The target is a DUF3572 domain-containing protein from Erythrobacteraceae.

Target sequence: MGDKYSYEKAFTIPQPPDSRFEDNSLSAQTLALAAIGWLVGDAERAERYMAMTGLDPDALRNGLADDAVLASILEFLTNYEPDLIKAAEALATTPEEIVAAHQELAQ

Starting nanobody (VHH), numbered sequentially along the chain: EVQLVESGGGLVQPGGSLTLSCAASGFTVSSTEMAWYRQAPGKKRELVAFISNLMDPSYMDSVKGRFTISRDNAKNSVYLQMNSLRAEDTAVYYCAAIGLPGRLESWGQGTLVTVSS

Every complex described here is a computed model, so structures and binding outcomes alike are predictions rather than measurements.

The first mutant makes two edits in the binder's CDR2, F50E and S58F, removing an aromatic ring at one position and adding one at another. The starting design cannot be placed reliably on the target, so neither old residue has contacts to describe. The modelled interaction gets weaker. The mutant has no dependable placement either, which leaves the result without a structural explanation. The starting design remains the current lead.

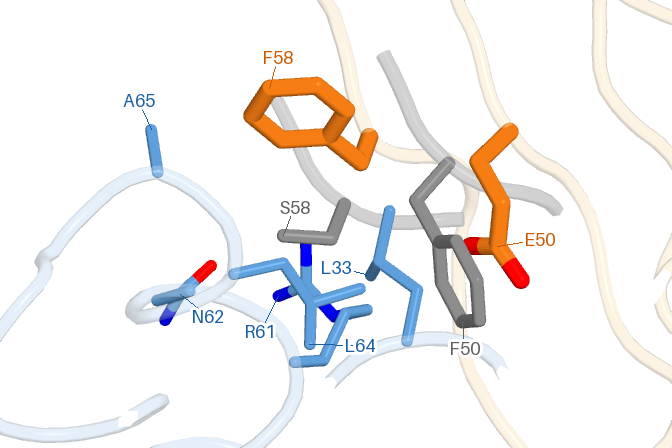
Binder edits F50E and S58F are shown with old side chains in gray, new ones in orange, and target residues L33, R61, N62, L64 and A65 in blue. The close-ups each come from a single predicted structure, whose polar contacts are dashed; some don't hold up in repeat predictions, and the text doesn't count them.

E33Q in CDR1 and E105P in CDR3 each remove a negative charge from the binder, at positions whose target partners are undefined. Together they weaken the modelled interaction. No clear binding arrangement emerges, so the loss of charge cannot be separated from the backbone restriction that proline imposes. Both edits are dropped.

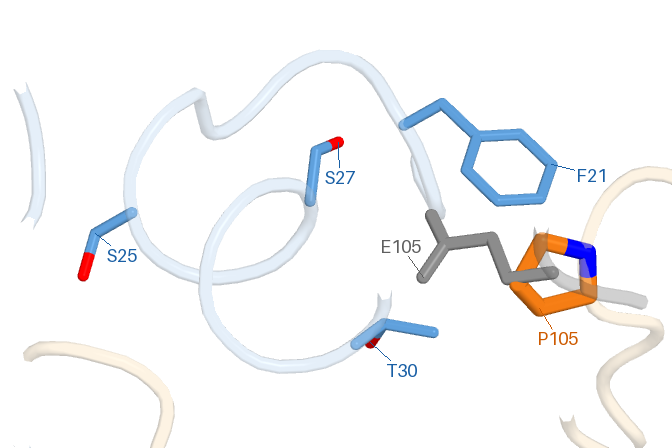
The binder's E105P edit appears with target residues F21, S25, S27 and T30.

The next mutant combines M55E in CDR2 with I98L and G99R in CDR3, again replacing residues with no assignable contacts. The modelled interaction is weaker than the current lead's. Two new charges and a differently branched hydrophobic side chain still leave the binder's position uncertain, and none of the three edits can be singled out as the cause.

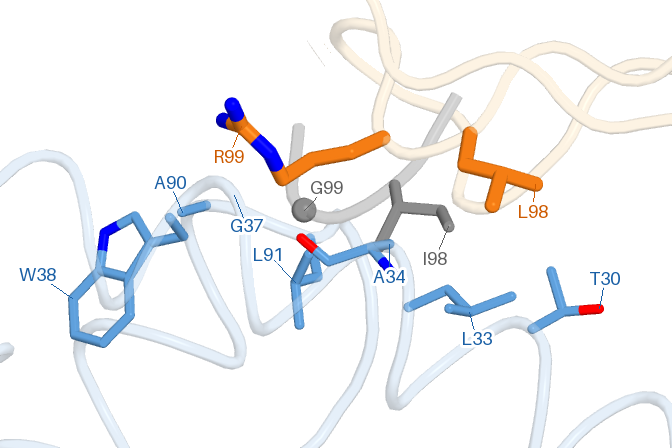
Binder edits I98L and G99R are drawn with target residues including T30, L33, A34, G37 and L91.

L54G strips a side chain from CDR2, while G99F adds a large aromatic one to CDR3. What the old leucine and glycine touch is unknown. This pair gives a weaker modelled interaction, with no trustworthy complex to show why, and the starting sequence is retained.

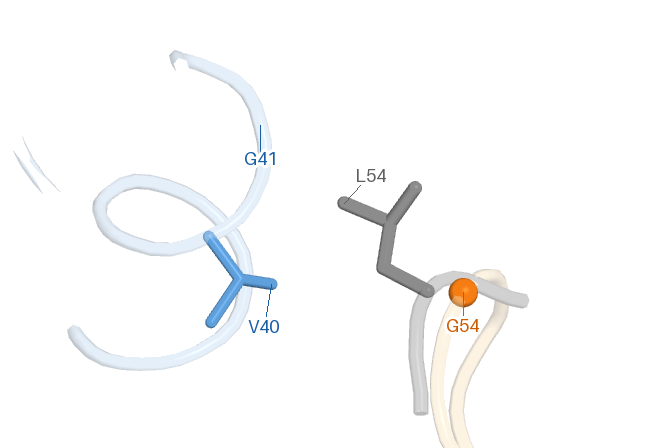
The binder's L54G edit is shown with target residues V40 and G41.

E33P and D56P put prolines in place of two acidic binder residues, one in CDR1 and one in CDR2, neither with an established partner. The modelled interaction weakens. Proline limits the shapes a loop can take, but without a reliable placement there is no telling whether that matters here. The pair is set aside.

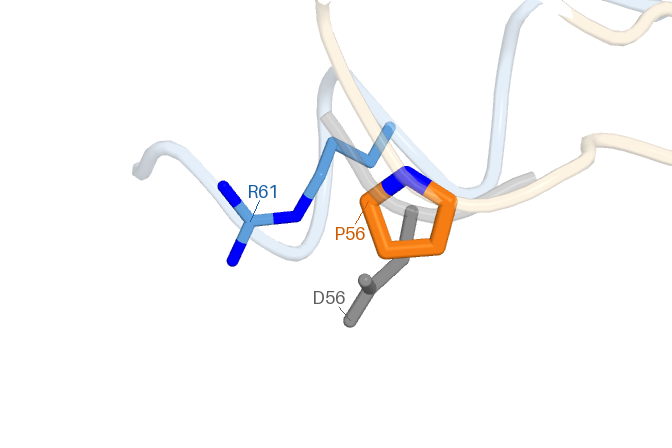
Binder edit D56P is drawn with the target's R61.

L54I and D56E are conservative edits in CDR2, where the old residues have no defined contacts: one moves a side-chain branch closer to the backbone, and the other lengthens an acid by a carbon. The modelled interaction gets stronger, and the binder now takes up a credible position on the target. Its I54 rests against the target's I36, G37 and V40, while its E56 lies against the target's R61. Glycine leaves an opening on a helix surface, here bordered by hydrophobic residues, and isoleucine plausibly fits it well. Glutamate may also reach the arginine more easily than aspartate does. Either edit could be responsible, and both pass into the current lead.

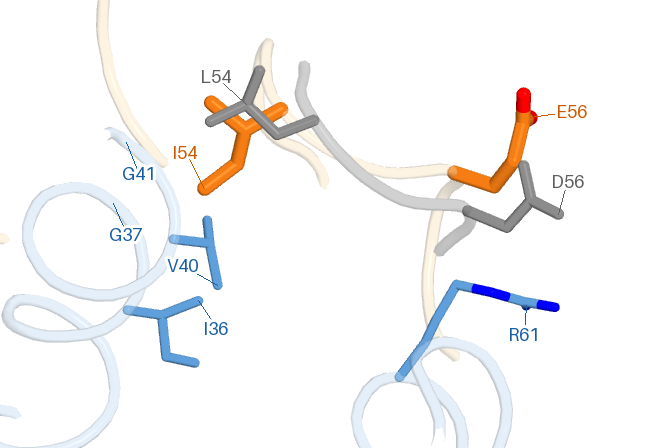
Binder edits L54I and D56E appear with target residues I36, G37, V40, G41 and R61.

E33Y and E56S come next. In the current lead, the binder's E33 forms a hydrogen bond with the backbone of the target's G37, and its E56 contacts the target's R61. The modelled interaction becomes much weaker, and the binder loses its well-defined position. Tyrosine may be too bulky so close to the target helix, or serine too short to lie along the arginine. Neither edit is kept.

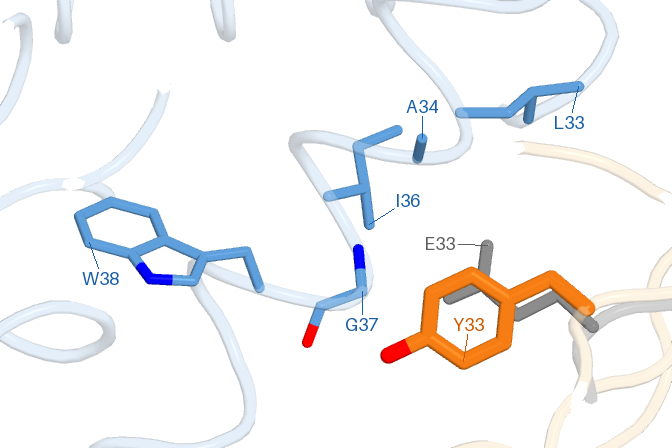
The binder's E33Y edit is shown with target residues L33, A34, I36, G37 and W38.

Another mutant combines E33Y with S58W and I98Q. Besides the E33 hydrogen bond, this involves two sets of contacts. The binder's S58, in CDR2, hydrogen-bonds to the backbone of the target's R61 and sits against both R61 and L64; the binder's I98 covers the target's T30, L33 and A34. The result is a far weaker modelled interaction, with no reliable arrangement of the two proteins. The new rings could crowd the interface, and glutamine brings a polar amide to a largely nonpolar patch, but these possibilities cannot be told apart. The current lead stands.

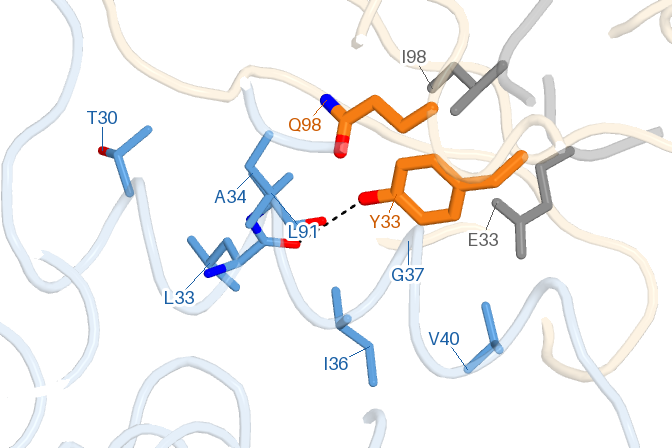
Binder edits E33Y and I98Q are drawn with target residues including T30, L33, A34, I36 and G37.

E105A is a single edit in CDR3, replacing a glutamate that lies against the target's T30 and hydrogen-bonds to it. The modelled interaction strengthens. Alanine only grazes T30, and the binder shifts on the target. A hydrogen bond is not automatically a net gain: holding a long, flexible, charged side chain in place may cost more than the bond returns, and shortening it may let the binder settle more comfortably. A105 joins the current lead.

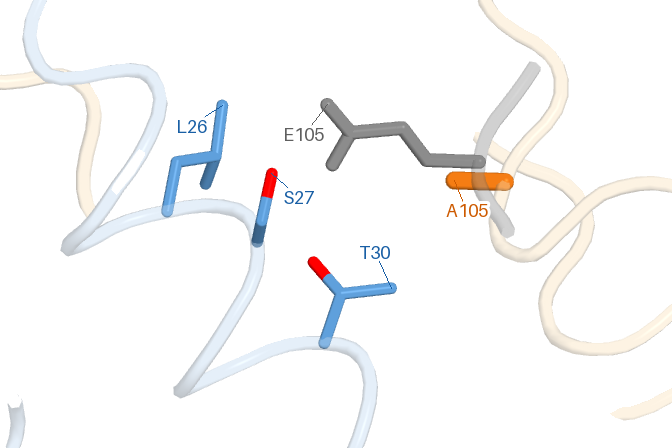
The binder's E105A edit appears with target residues L26, S27 and T30.

E56Y and I98M replace the binder glutamate that meets the target's R61 and the isoleucine that meets its T30, L33 and A34. The modelled interaction comes out weaker. Y56 still leans on R61, whereas M98 keeps T30 and A34 but loses L33. Elsewhere, the binder's F50 gains contact with the target's I36, and its A105 closes in on T30, so added contacts alone do not ensure improvement. Flexible, unbranched methionine may fill the patch less well than isoleucine, although the tyrosine could also contribute. Both edits are discarded.

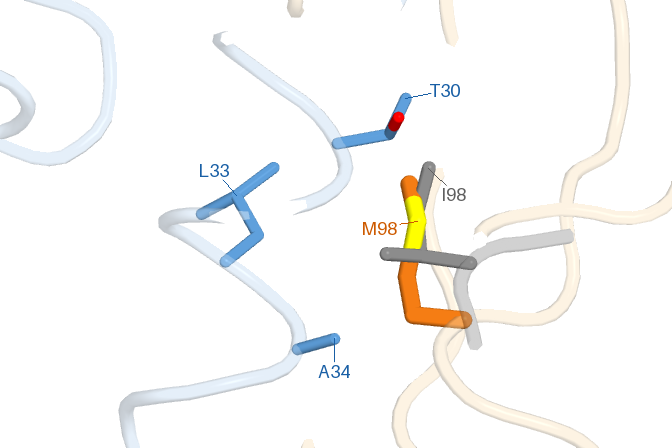
Binder edit I98M is shown with target residues T30, L33 and A34.

E33P, S52N and G99N alter all three CDRs at once. By this stage the binder's E33 only brushes the target's L33, A34 and G37, its S52 has no consistent partner, and its G99 just reaches the target's A34. This combination makes the modelled interaction stronger. The binder moves, with N99 now against A34 and A105 against the target's T30. N52 lightly touches the target's I36, and P33 makes no lasting contact. Asparagine at 99 may fill space that glycine leaves empty, while proline could act through loop shape, but no edit is isolated. All three enter the current lead. E33P also belongs to an earlier mutant with a weaker modelled interaction, a reminder that the result for a combination is not a verdict on each member.

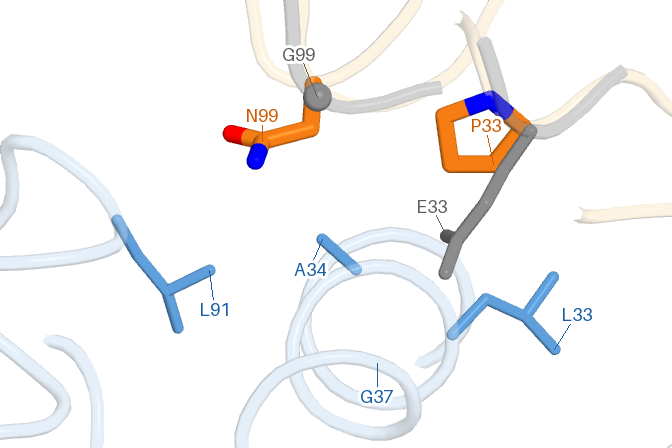
Binder edits G99N and E33P are drawn with target residues L33, A34, G37 and L91.

S58T adds a methyl group to the binder serine that bonds to the target's R61 backbone and nestles against R61 and L64. The modelled interaction weakens sharply. Threonine preserves the hydrogen bond and the L64 contact, but no longer packs against R61. The binder's L47 also loses the target's L64, and its A105 loses its packing with the target's T30. Because this edit stands alone, the effect belongs to position 58. The likely reading is that the site is tight enough for one extra methyl to disturb other parts of the interface. Serine stays.

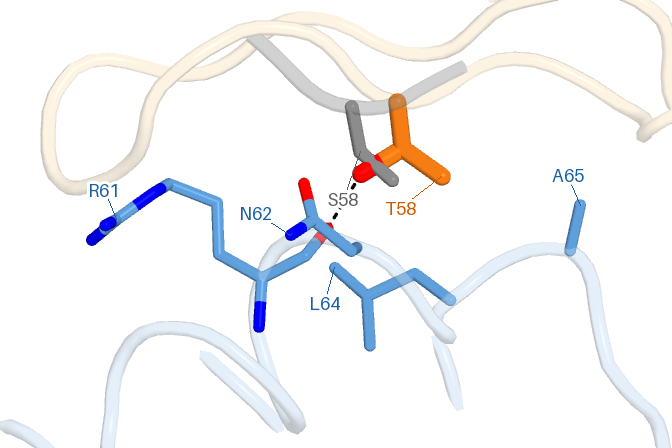
The binder's S58T edit appears with target residues R61, N62, L64 and A65.

P57F changes the neighboring CDR2 residue, a proline with only a glancing contact to the target's R61. A much weaker modelled interaction follows. Phenylalanine touches R61 just as lightly, but the binder repositions: its E56 and S58 stop packing against R61, and its L47 leaves the target's L64. New contacts fail to compensate, namely a hydrogen bond from binder Y37 to target T30, and packing of binder K44 with target D23 and binder M55 with target L64. Proline probably holds CDR2 in a shape that presents its neighbors to the target, and it is retained.

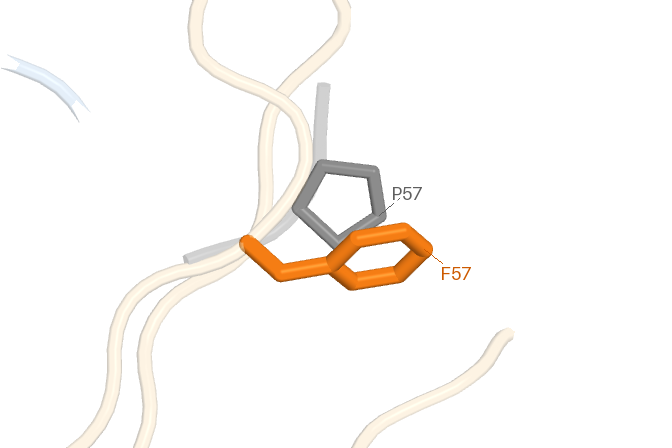
Binder edit P57F is shown alone, with no target residue close enough to be drawn.

I98T and L104F both lie in CDR3, where the isoleucine spans the target's T30, L33 and A34 and the leucine rests on its L31. The modelled interaction gets far weaker, and the binder can no longer be placed with confidence. Threonine keeps isoleucine's branching but is smaller and more polar, so it may cover the patch poorly; the larger ring at 104 could equally interfere. Neither edit is carried forward.

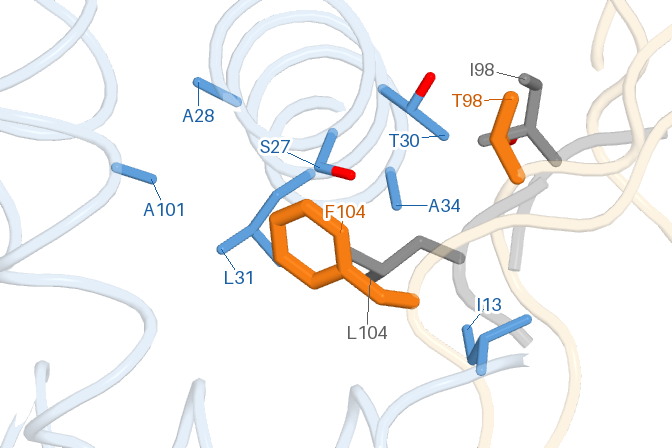
Binder edits L104F and I98T appear with target residues including S27, T30, L31 and A34.

S58Y and G102Y introduce two tyrosines. One replaces the binder serine that engages the target's R61 and L64, and the other a CDR3 glycine with no regular target contact. Relative to the current lead, the modelled interaction is weaker. Y58 keeps L64 but loses both the hydrogen bond and the packing with R61, while Y102 merely skims the target's A92. As the binder shifts, its L47 parts from the target's A65 and its I54 from the target's G37. This fits the idea of limited room at 58, though the edit at 102 may play a part. The mutant is dropped.

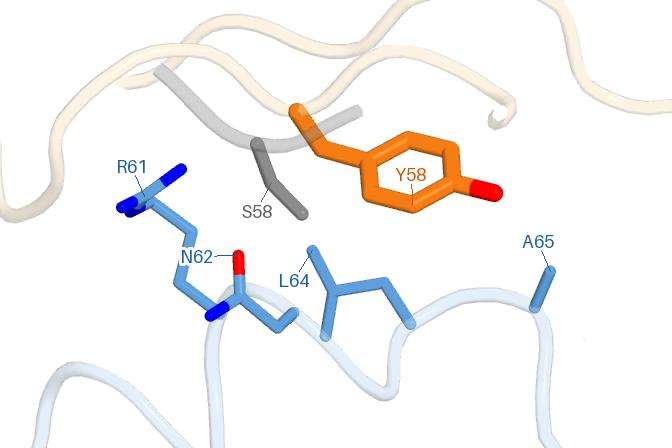
The binder's S58Y edit is drawn with target residues R61, N62, L64 and A65.

L100I and A105D edit CDR3 at a leucine with no persistent target contact and at the alanine that sits against the target's T30. The modelled interaction grows stronger. I100 likewise has no steady partner, but D105 both contacts T30 and hydrogen-bonds to it. The binder adjusts its position, and its framework residue Y37 gains a hydrogen bond to the target's Q29. Since the earlier removal of glutamate at 105 is also favorable, length may matter more than charge here: aspartate could supply the bond from a shorter side chain that is easier to accommodate. An indirect contribution from I100 remains possible, and the current lead takes both edits.

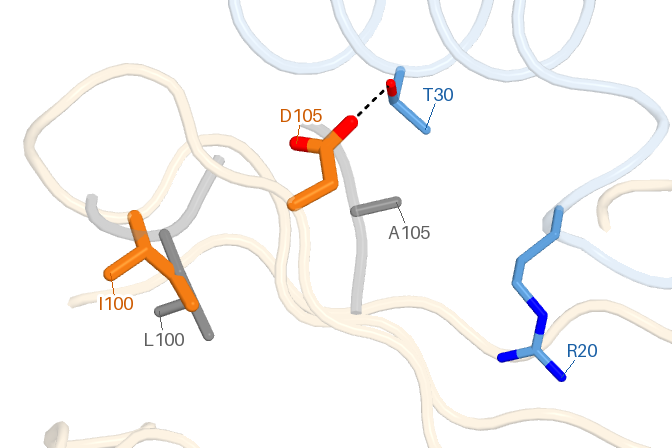
Binder edits A105D and L100I are shown with target residues R20 and T30.

I54F puts an aromatic ring in place of the CDR2 isoleucine that now lies on the target's G37 and V40. The edit weakens the modelled interaction. Phenylalanine reaches the same residues, but the binder shifts and the hydrogen bond between its Y37 and the target's Q29 disappears. The larger ring may fit against the helix only at the expense of alignment elsewhere, and isoleucine is kept.

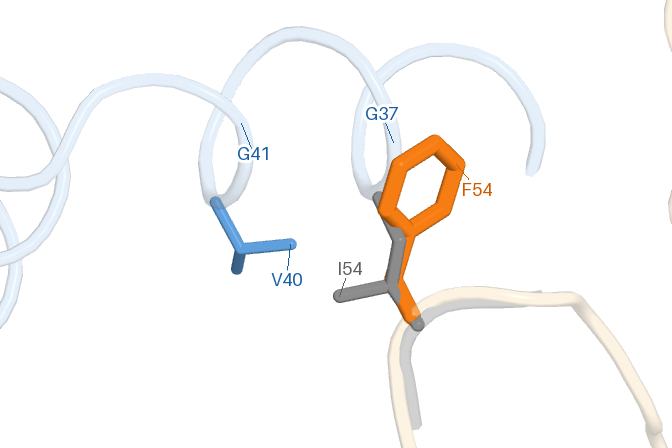
The binder's I54F edit appears with target residues G37, V40 and G41.

The best design overall is therefore the one produced by L100I and A105D. Relative to the start it carries E33P, S52N, L54I, D56E, G99N, L100I and E105D. Its modelled interaction is far stronger than the starting design's, and its interface is predicted with confidence.

Final sequence: EVQLVESGGGLVQPGGSLTLSCAASGFTVSSTPMAWYRQAPGKKRELVAFINNIMEPSYMDSVKGRFTISRDNAKNSVYLQMNSLRAEDTAVYYCAAINIPGRLDSWGQGTLVTVSS

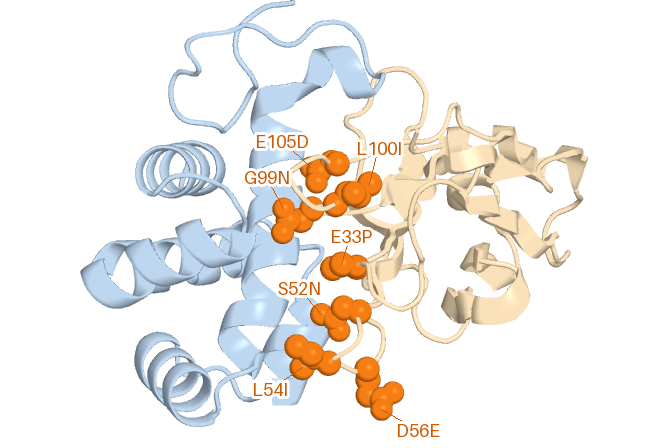
The whole final complex is shown with the target in pale blue, the binder in pale orange, and side chains that differ from the start as orange spheres.

Against this target, the predictions favor a binder that covers the largely hydrophobic helical surface from L26 to V40 while also holding the region around R61, L64 and A65. On the helical surface, they favor branched aliphatic side chains, with binder I98 over target T30, L33 and A34, and binder I54 over target G37 and V40. The binder's hydrophobic L47, F50 and M55 bridge the two regions, and its framework residues Y37, R45 and W107 gather around the target's L26, although none of these is tested alone.

The favored polar contacts appear to depend on size. Binder position 58 is best served by a small serine bonding to the target's R61 backbone. Beside it, P57 makes its own backbone hydrogen bond to R61, and E56 lies along the same arginine. A short aspartate at binder position 105 bonds to the target's T30, an asparagine at 99 meets the target's A34, and the binder's Y37 bonds to the target's Q29.

The clearest things to avoid, on the evidence of single edits, are threonine at 58, phenylalanine at 54 or 57, and the long glutamate at 105. Aromatic rings at 58, tyrosine at 33 and every tested replacement of I98 also accompany weaker modelled interactions, but only in combination with other edits, so those warnings are less certain. Overall, the predictions favor compact side chains that fit closely and leave the neighboring contacts intact.